# Mutating a minibinder against a bacterial CHC2 zinc finger protein

The target is a bacterial zinc finger CHC2-type domain-containing protein: MRYFSDDLLRRLRNQIAFIGLFNRLAWPHKRRGDQLAFLCPRCGETHSAINPRTNLARCFHCQTNFNPIDFTMSARECDFVEAVHYLAPMLPGEENLTPLE

The starting design is a 94-residue minibinder: NKLKKEQFEKLKKYYIDNGFTILFVYKDEDGIFFLIEPNELPNPDDELFIYIGIERKGDKIKIEIDIDFDGDDKELPKELKKELLKVVKEILGL

In silico complex, binder last:
Amino acid sequence: MRYFSDDLLRRLRNQIAFIGLFNRLAWPHKRRGDQLAFLCPRCGETHSAINPRTNLARCFHCQTNFNPIDFTMSARECDFVEAVHYLAPMLPGEENLTPLE
Amino acid sequence: NKLKKEQFEKLKKYYIDNGFTILFVYKDEDGIFFLIEPNELPNPDDELFIYIGIERKGDKIKIEIDIDFDGDDKELPKELKKELLKVVKEILGL
Repeated sequence: MRYFSDDLLRRLRNQIAFIGLFNRLAWPHKRRGDQLAFLCPRCGETHSAINPRTNLARCFHCQTNFNPIDFTMSARECDFVEAVHYLAPMLPGEENLTPLE
Repeated sequence: NKLKKEQFEKLKKYYIDNGFTILFVYKDEDGIFFLIEPNELPNPDDELFIYIGIERKGDKIKIEIDIDFDGDDKELPKELKKELLKVVKEILGL
């Protein structure tokens, strides 16, 4: 049985903005115009950017892409399930679907 | 010691004229950064993104080209990086 729906995972990958995630994690980052450079959680270098087409954070030094789940796992040193639970409250409207609203 | 406006405009024009879309660009006193993608690929199911950084470091210019390609043709990104580096150097007068 799947632990999480495919729709939830798609939303976590695509609808969580990295600026919000960096702020919540208190993760080192710097604005460069409309872009963000960030500290790579894998290699510690700062030559990095966010791809707006894919919502992937990319480190140019180690050539690694991070979606918001991958980034959370690396930054918090947690597993996939822990990362999904960490990220889910950041999604708009998810809690509005409970039967006991 | 800093990149000229005309060199920046030549780079932008080159990318557009040669079948790339500029997804974003950032320019400051220290350098220029582009994210571009080709308009077409031999396999339309593939994705390719090109991150190009051009930085002034003292009396030298550092050019960094990183290609993120999810396709099977391992030579395509190598040849593309080589050609882009050549053109960037030419426009910068290096």

The site spans strands and loops of the target. It offers positive charges (Arg32, Arg53, Arg58), polar amides (Gln35, Asn51, Gln63, Asn65) and surfaces for packing (His47, Ala49, Phe60), which the binder faces with four strands.

All structures and binding effects here are predicted, and none has been measured. Each variant is compared with the parent sequence, meaning the best design so far.

## D68Y

Can tyrosine replace the binder's Asp68, which reaches from strand 4 to form a salt bridge with target Arg58 and a hydrogen bond with target Asn65?

Computed binding drops sharply, so aspartate stays. The variant cannot be placed reliably on the target, leaving its contacts unknown. Lost charge, added bulk or both could be responsible.

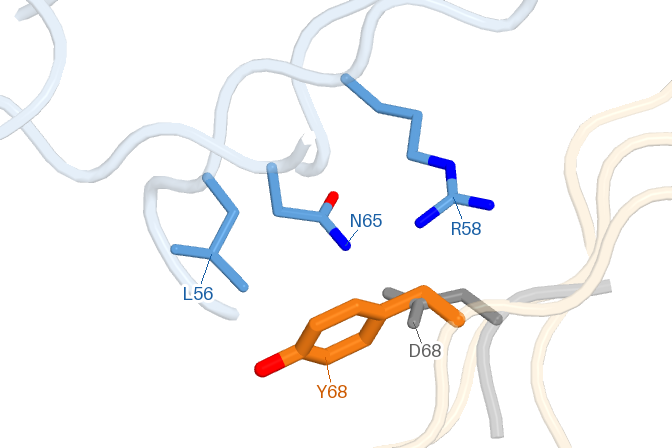
D68Y, with the old side chain in gray, the new one in orange, and target Leu56, Arg58 and Asn65 in blue. In every panel, a dashed line is a polar contact in that particular model; the text goes by what most predictions agree on, which may be fewer bonds.

## F33Q

On binder strand 2, Phe33 rests against the target's Ala49 and Phe60. What happens when it becomes a polar glutamine?

Predicted affinity hardly moves, and the mutation is set aside. Glutamine only grazes target Arg32, which suggests that the ring's packing is dispensable here.

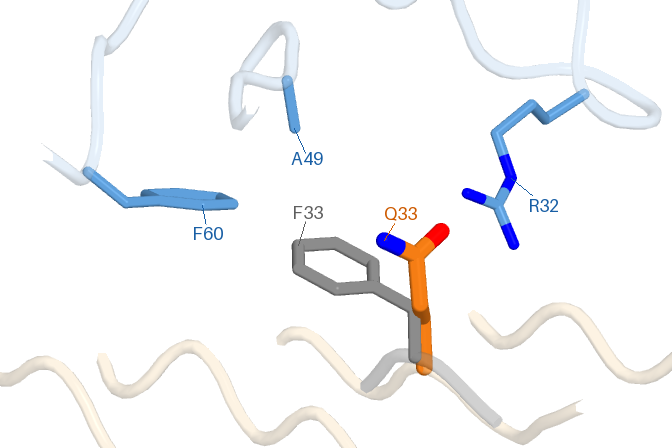
F33Q beside target Arg32, Ala49 and Phe60.

## L23S

Leu23, on binder strand 1, leans on target Arg53. Does shrinking it to serine matter?

Computed binding is about the same, so leucine remains. Serine still touches that arginine, and a new salt bridge between binder Glu55 and target Arg32 brings no evident benefit.

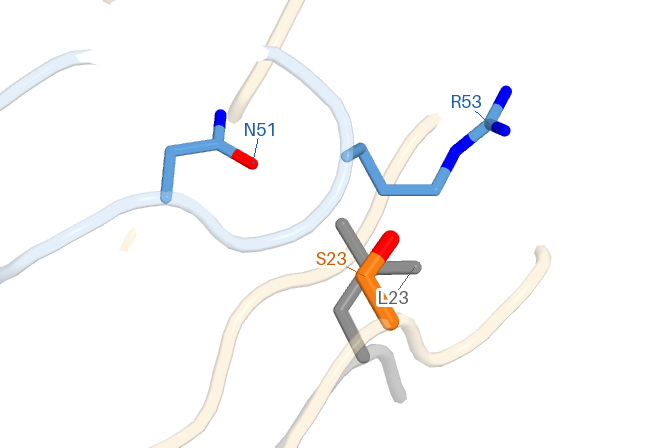
L23S with target Asn51 and Arg53.

## G31E

Gly31, on binder strand 2, has no lasting contact with the target. What does a glutamate do there?

It is expected to enhance affinity greatly, and G31E enters the parent sequence. Glutamate lies against target Arg32 and forms a salt bridge with it, the likely source of the gain. Binder Phe33 now meets that arginine too, while binder Glu64 reaches target Phe60.

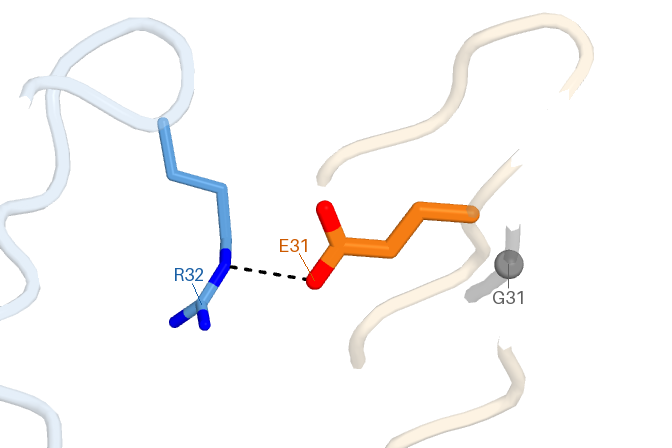
G31E next to target Arg32.

## L35H

How does histidine fare in place of Leu35, which sits on binder strand 2 against target Asn51?

The prediction is essentially unchanged, and leucine is retained. Histidine touches the same asparagine, apparently an even trade, while binder Phe24 picks up a contact with target Arg32.

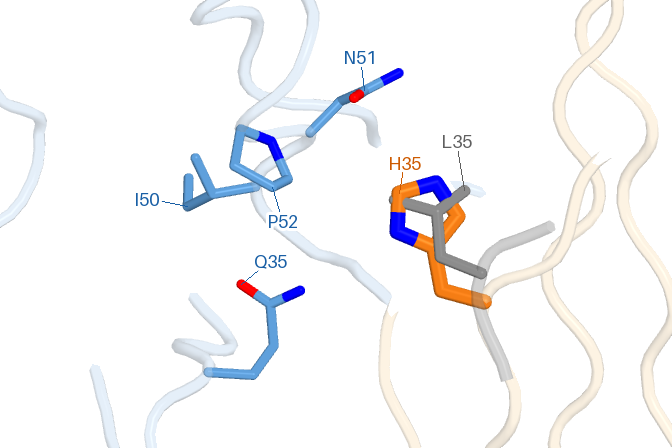
L35H among target Gln35, Ile50, Asn51 and Pro52.

## E64T

Glu64, on binder strand 4, touches target Phe60. What if it becomes a shorter, uncharged threonine?

Computed binding holds level, so the parent sequence stands. Threonine contacts target His47 instead of Phe60, perhaps just exchanging one modest contact for another.

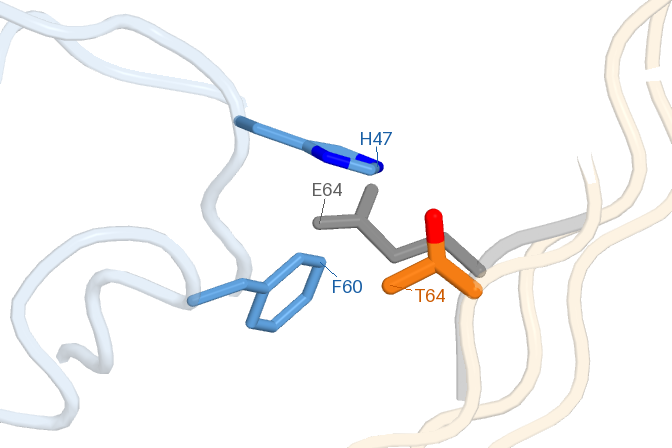
E64T with target His47 and Phe60.

## L23F

Would an aromatic ring make a difference where binder Leu23 meets target Arg53?

Expected affinity is much as before, and the mutation is dropped. Phenylalanine spreads across the target's Asn51, Pro52 and Arg53, yet it fares like serine and leucine, so size seems to matter little here.

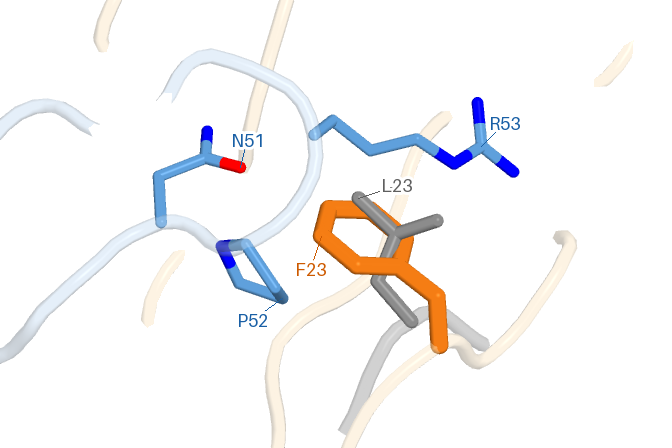
L23F alongside target Asn51, Pro52 and Arg53.

## E64I

What follows when binder Glu64, still resting on target Phe60, becomes isoleucine?

Computed binding goes up, and E64I is carried forward. Isoleucine contacts both His47 and Phe60 of the target, and binder Glu55 gains a hydrogen bond to that histidine. A nonpolar side chain probably covers these rings better than charged glutamate or the smaller, polar threonine.

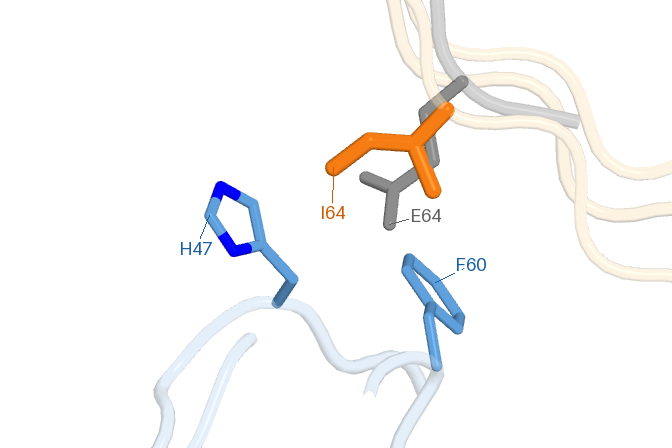
E64I beside target His47 and Phe60.

## L48M

Leu48, on binder strand 3, makes no consistent contact with the target. Does a more flexible methionine change anything?

Predicted binding stays where it was, and leucine is kept. Methionine also fails to engage the target, which probably explains the result.

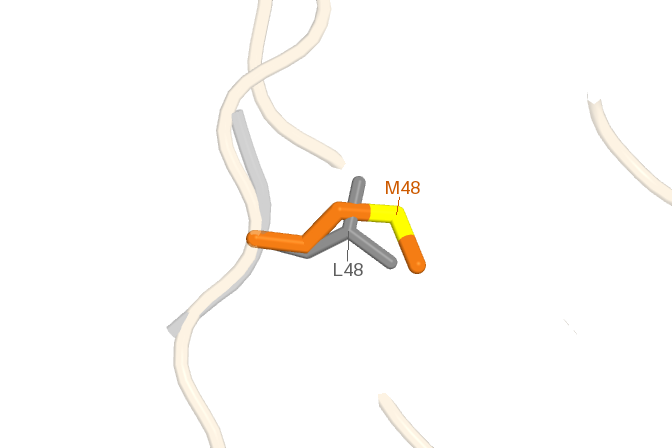
L48M, with no target residue near enough to draw.

## D66S

On binder strand 4, Asp66 forms a salt bridge with target Arg58, hydrogen bonds to target Gln63 and touches target Phe60. How does serine compare?

It is expected to reduce affinity, so aspartate remains. Serine keeps the phenylalanine contact and hydrogen bonds to the arginine, as does the backbone of binder Ile67, while binder Lys62 reaches target His47. These additions apparently cannot make up for the lost salt bridge and the bond to glutamine.

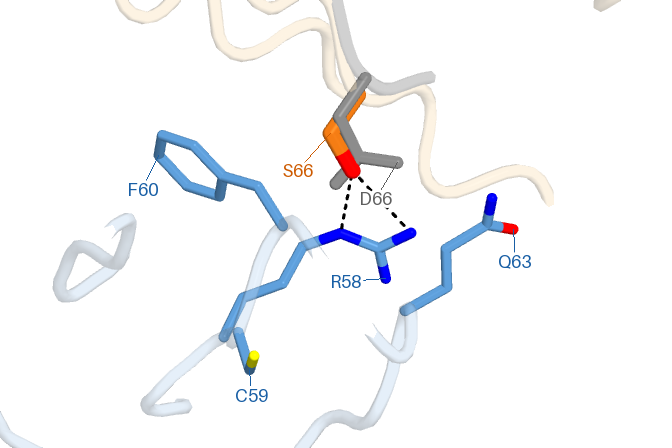
D66S with target Arg58, Cys59, Phe60 and Gln63.

## F33L

Binder Phe33 now lies against the target's Arg32, Ala49 and Phe60. Can leucine do the same job?

Computed binding shows no real change, and phenylalanine stays. Leucine loses only the alanine contact, while binder Phe24 trades target Asp34 for Pro52. As with glutamine, the ring appears optional.

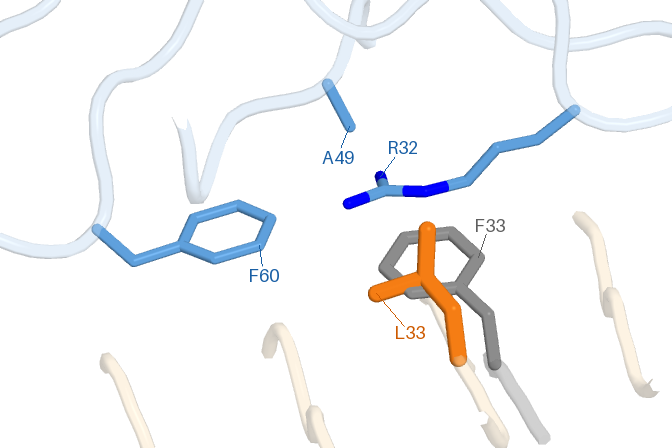
F33L near target Arg32, Ala49 and Phe60.

## E55Y

Glu55, on binder strand 3, hydrogen bonds to target His47. What does tyrosine do in its place?

Predicted affinity is similar, so glutamate is retained. Tyrosine packs against the histidine, which may compensate for the missing hydrogen bond.

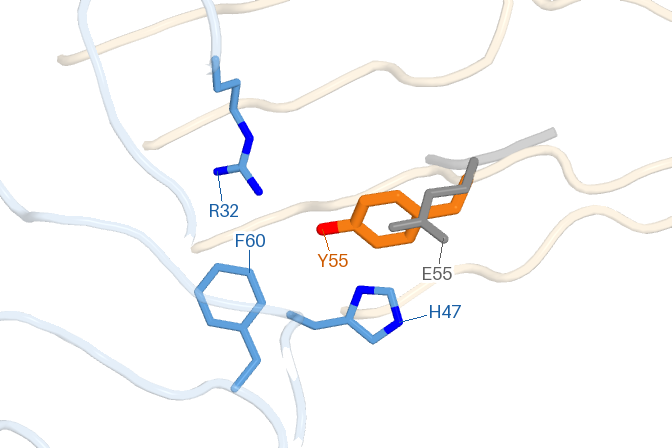
E55Y with target Arg32, His47 and Phe60.

## G53L

Binder Gly53, also on strand 3, has no stable partner on the target. What comes of adding a leucine side chain?

The mutation is expected to enhance affinity and joins the parent sequence. Leucine settles against target His47 and Phe60, plausibly filling empty space beside binder Ile64. Elsewhere, binder Lys62 gains contact with that histidine, and binder Phe49 loses touch with target Asn51.

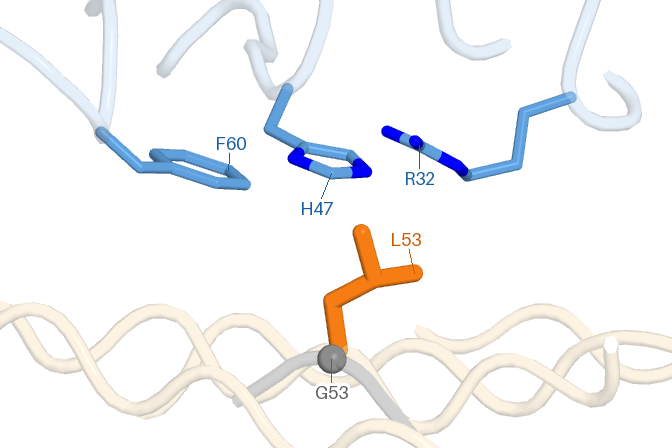
G53L among target Arg32, His47 and Phe60.

## L48M with G53L in place

Binder Leu48 still sits apart from the target. Does methionine behave differently in the updated parent sequence?

Computed binding is again about level, and leucine stays. Methionine finds no lasting contact, consistent with a position outside the interface.

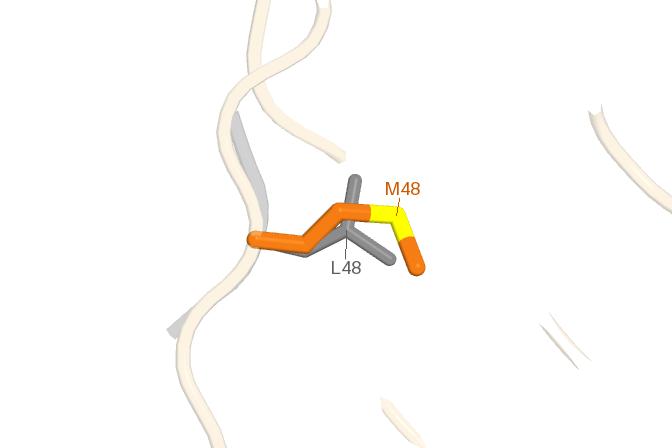
L48M in the updated binder, with no target residue within drawing range.

## E31K

Binder Glu31 forms a salt bridge with target Arg32. What is the effect of reversing its charge with lysine?

Computed binding goes down steeply, so glutamate is kept. Lysine still lies against the arginine, bringing two positive charges together, and the binder's Phe33 and Lys62 lose their contacts with target Arg32 and His47, respectively. Taken with G31E, this points to charge as the deciding feature here.

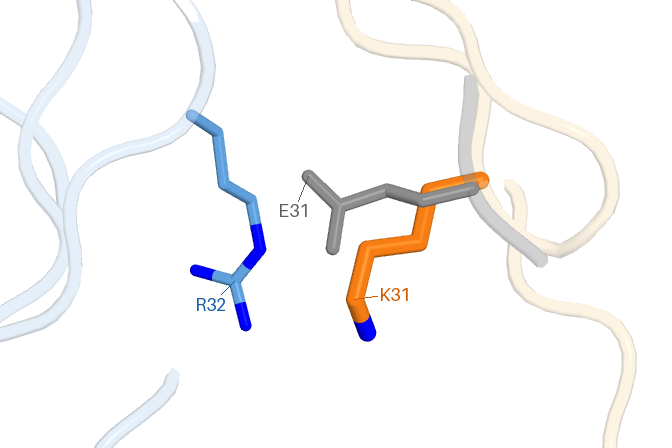
E31K next to target Arg32.

## E55R

Can arginine stand in for binder Glu55, the hydrogen bond partner of target His47?

The swap is expected to reduce affinity and is not adopted. Arginine also hydrogen bonds to the histidine, but binder Lys62 loses contact with it. Since neutral tyrosine is tolerated, the likelier problem is adding positive charge near an arginine-rich site, rather than removing negative charge.

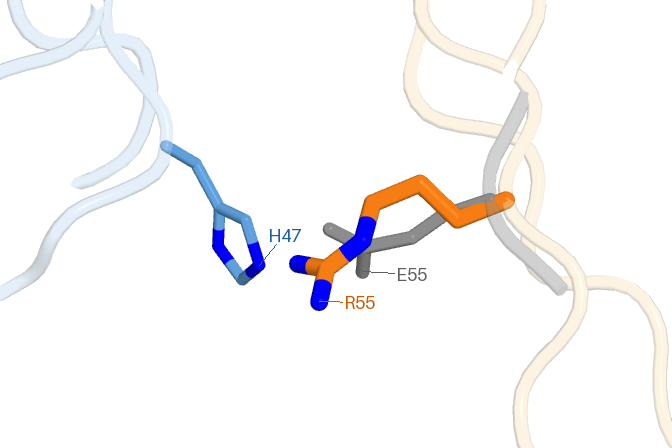
E55R beside target His47.

## The resulting design

The best design overall carries G31E, G53L and E64I, and its predicted binding is far better than that of the start.

Its sequence is: NKLKKEQFEKLKKYYIDNGFTILFVYKDEDEIFFLIEPNELPNPDDELFIYILIERKGDKIKIIIDIDFDGDDKELPKELKKELLKVVKEILGL

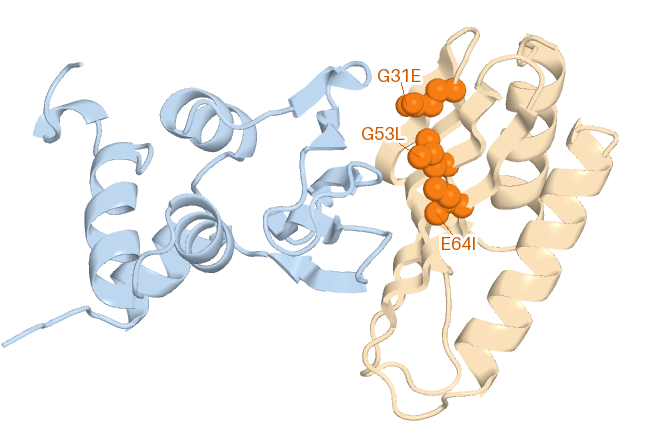
The whole final complex, with the target in pale blue, the binder in pale orange and the side chains that differ from the start as orange spheres.

## What this target wants from a binder

The predictions favor acidic side chains opposite the target's arginines: binder Glu31 for target Arg32, and binder Asp66 and Asp68 for target Arg58. They also favor sizable nonpolar side chains, the binder's Leu53 and Ile64, over the target's His47 and Phe60. Binder Glu37 pairs with target Arg53 and binder Tyr51 hydrogen bonds to target Asn51, though no variant tests either.

Binder positions 23, 33, 35 and 48 tolerate the substitutions tried, and extra contacts alone do not guarantee better computed binding. The changes to avoid, according to the predictions, are positive charge at binder positions 31 and 55 and the loss of either aspartate facing target Arg58.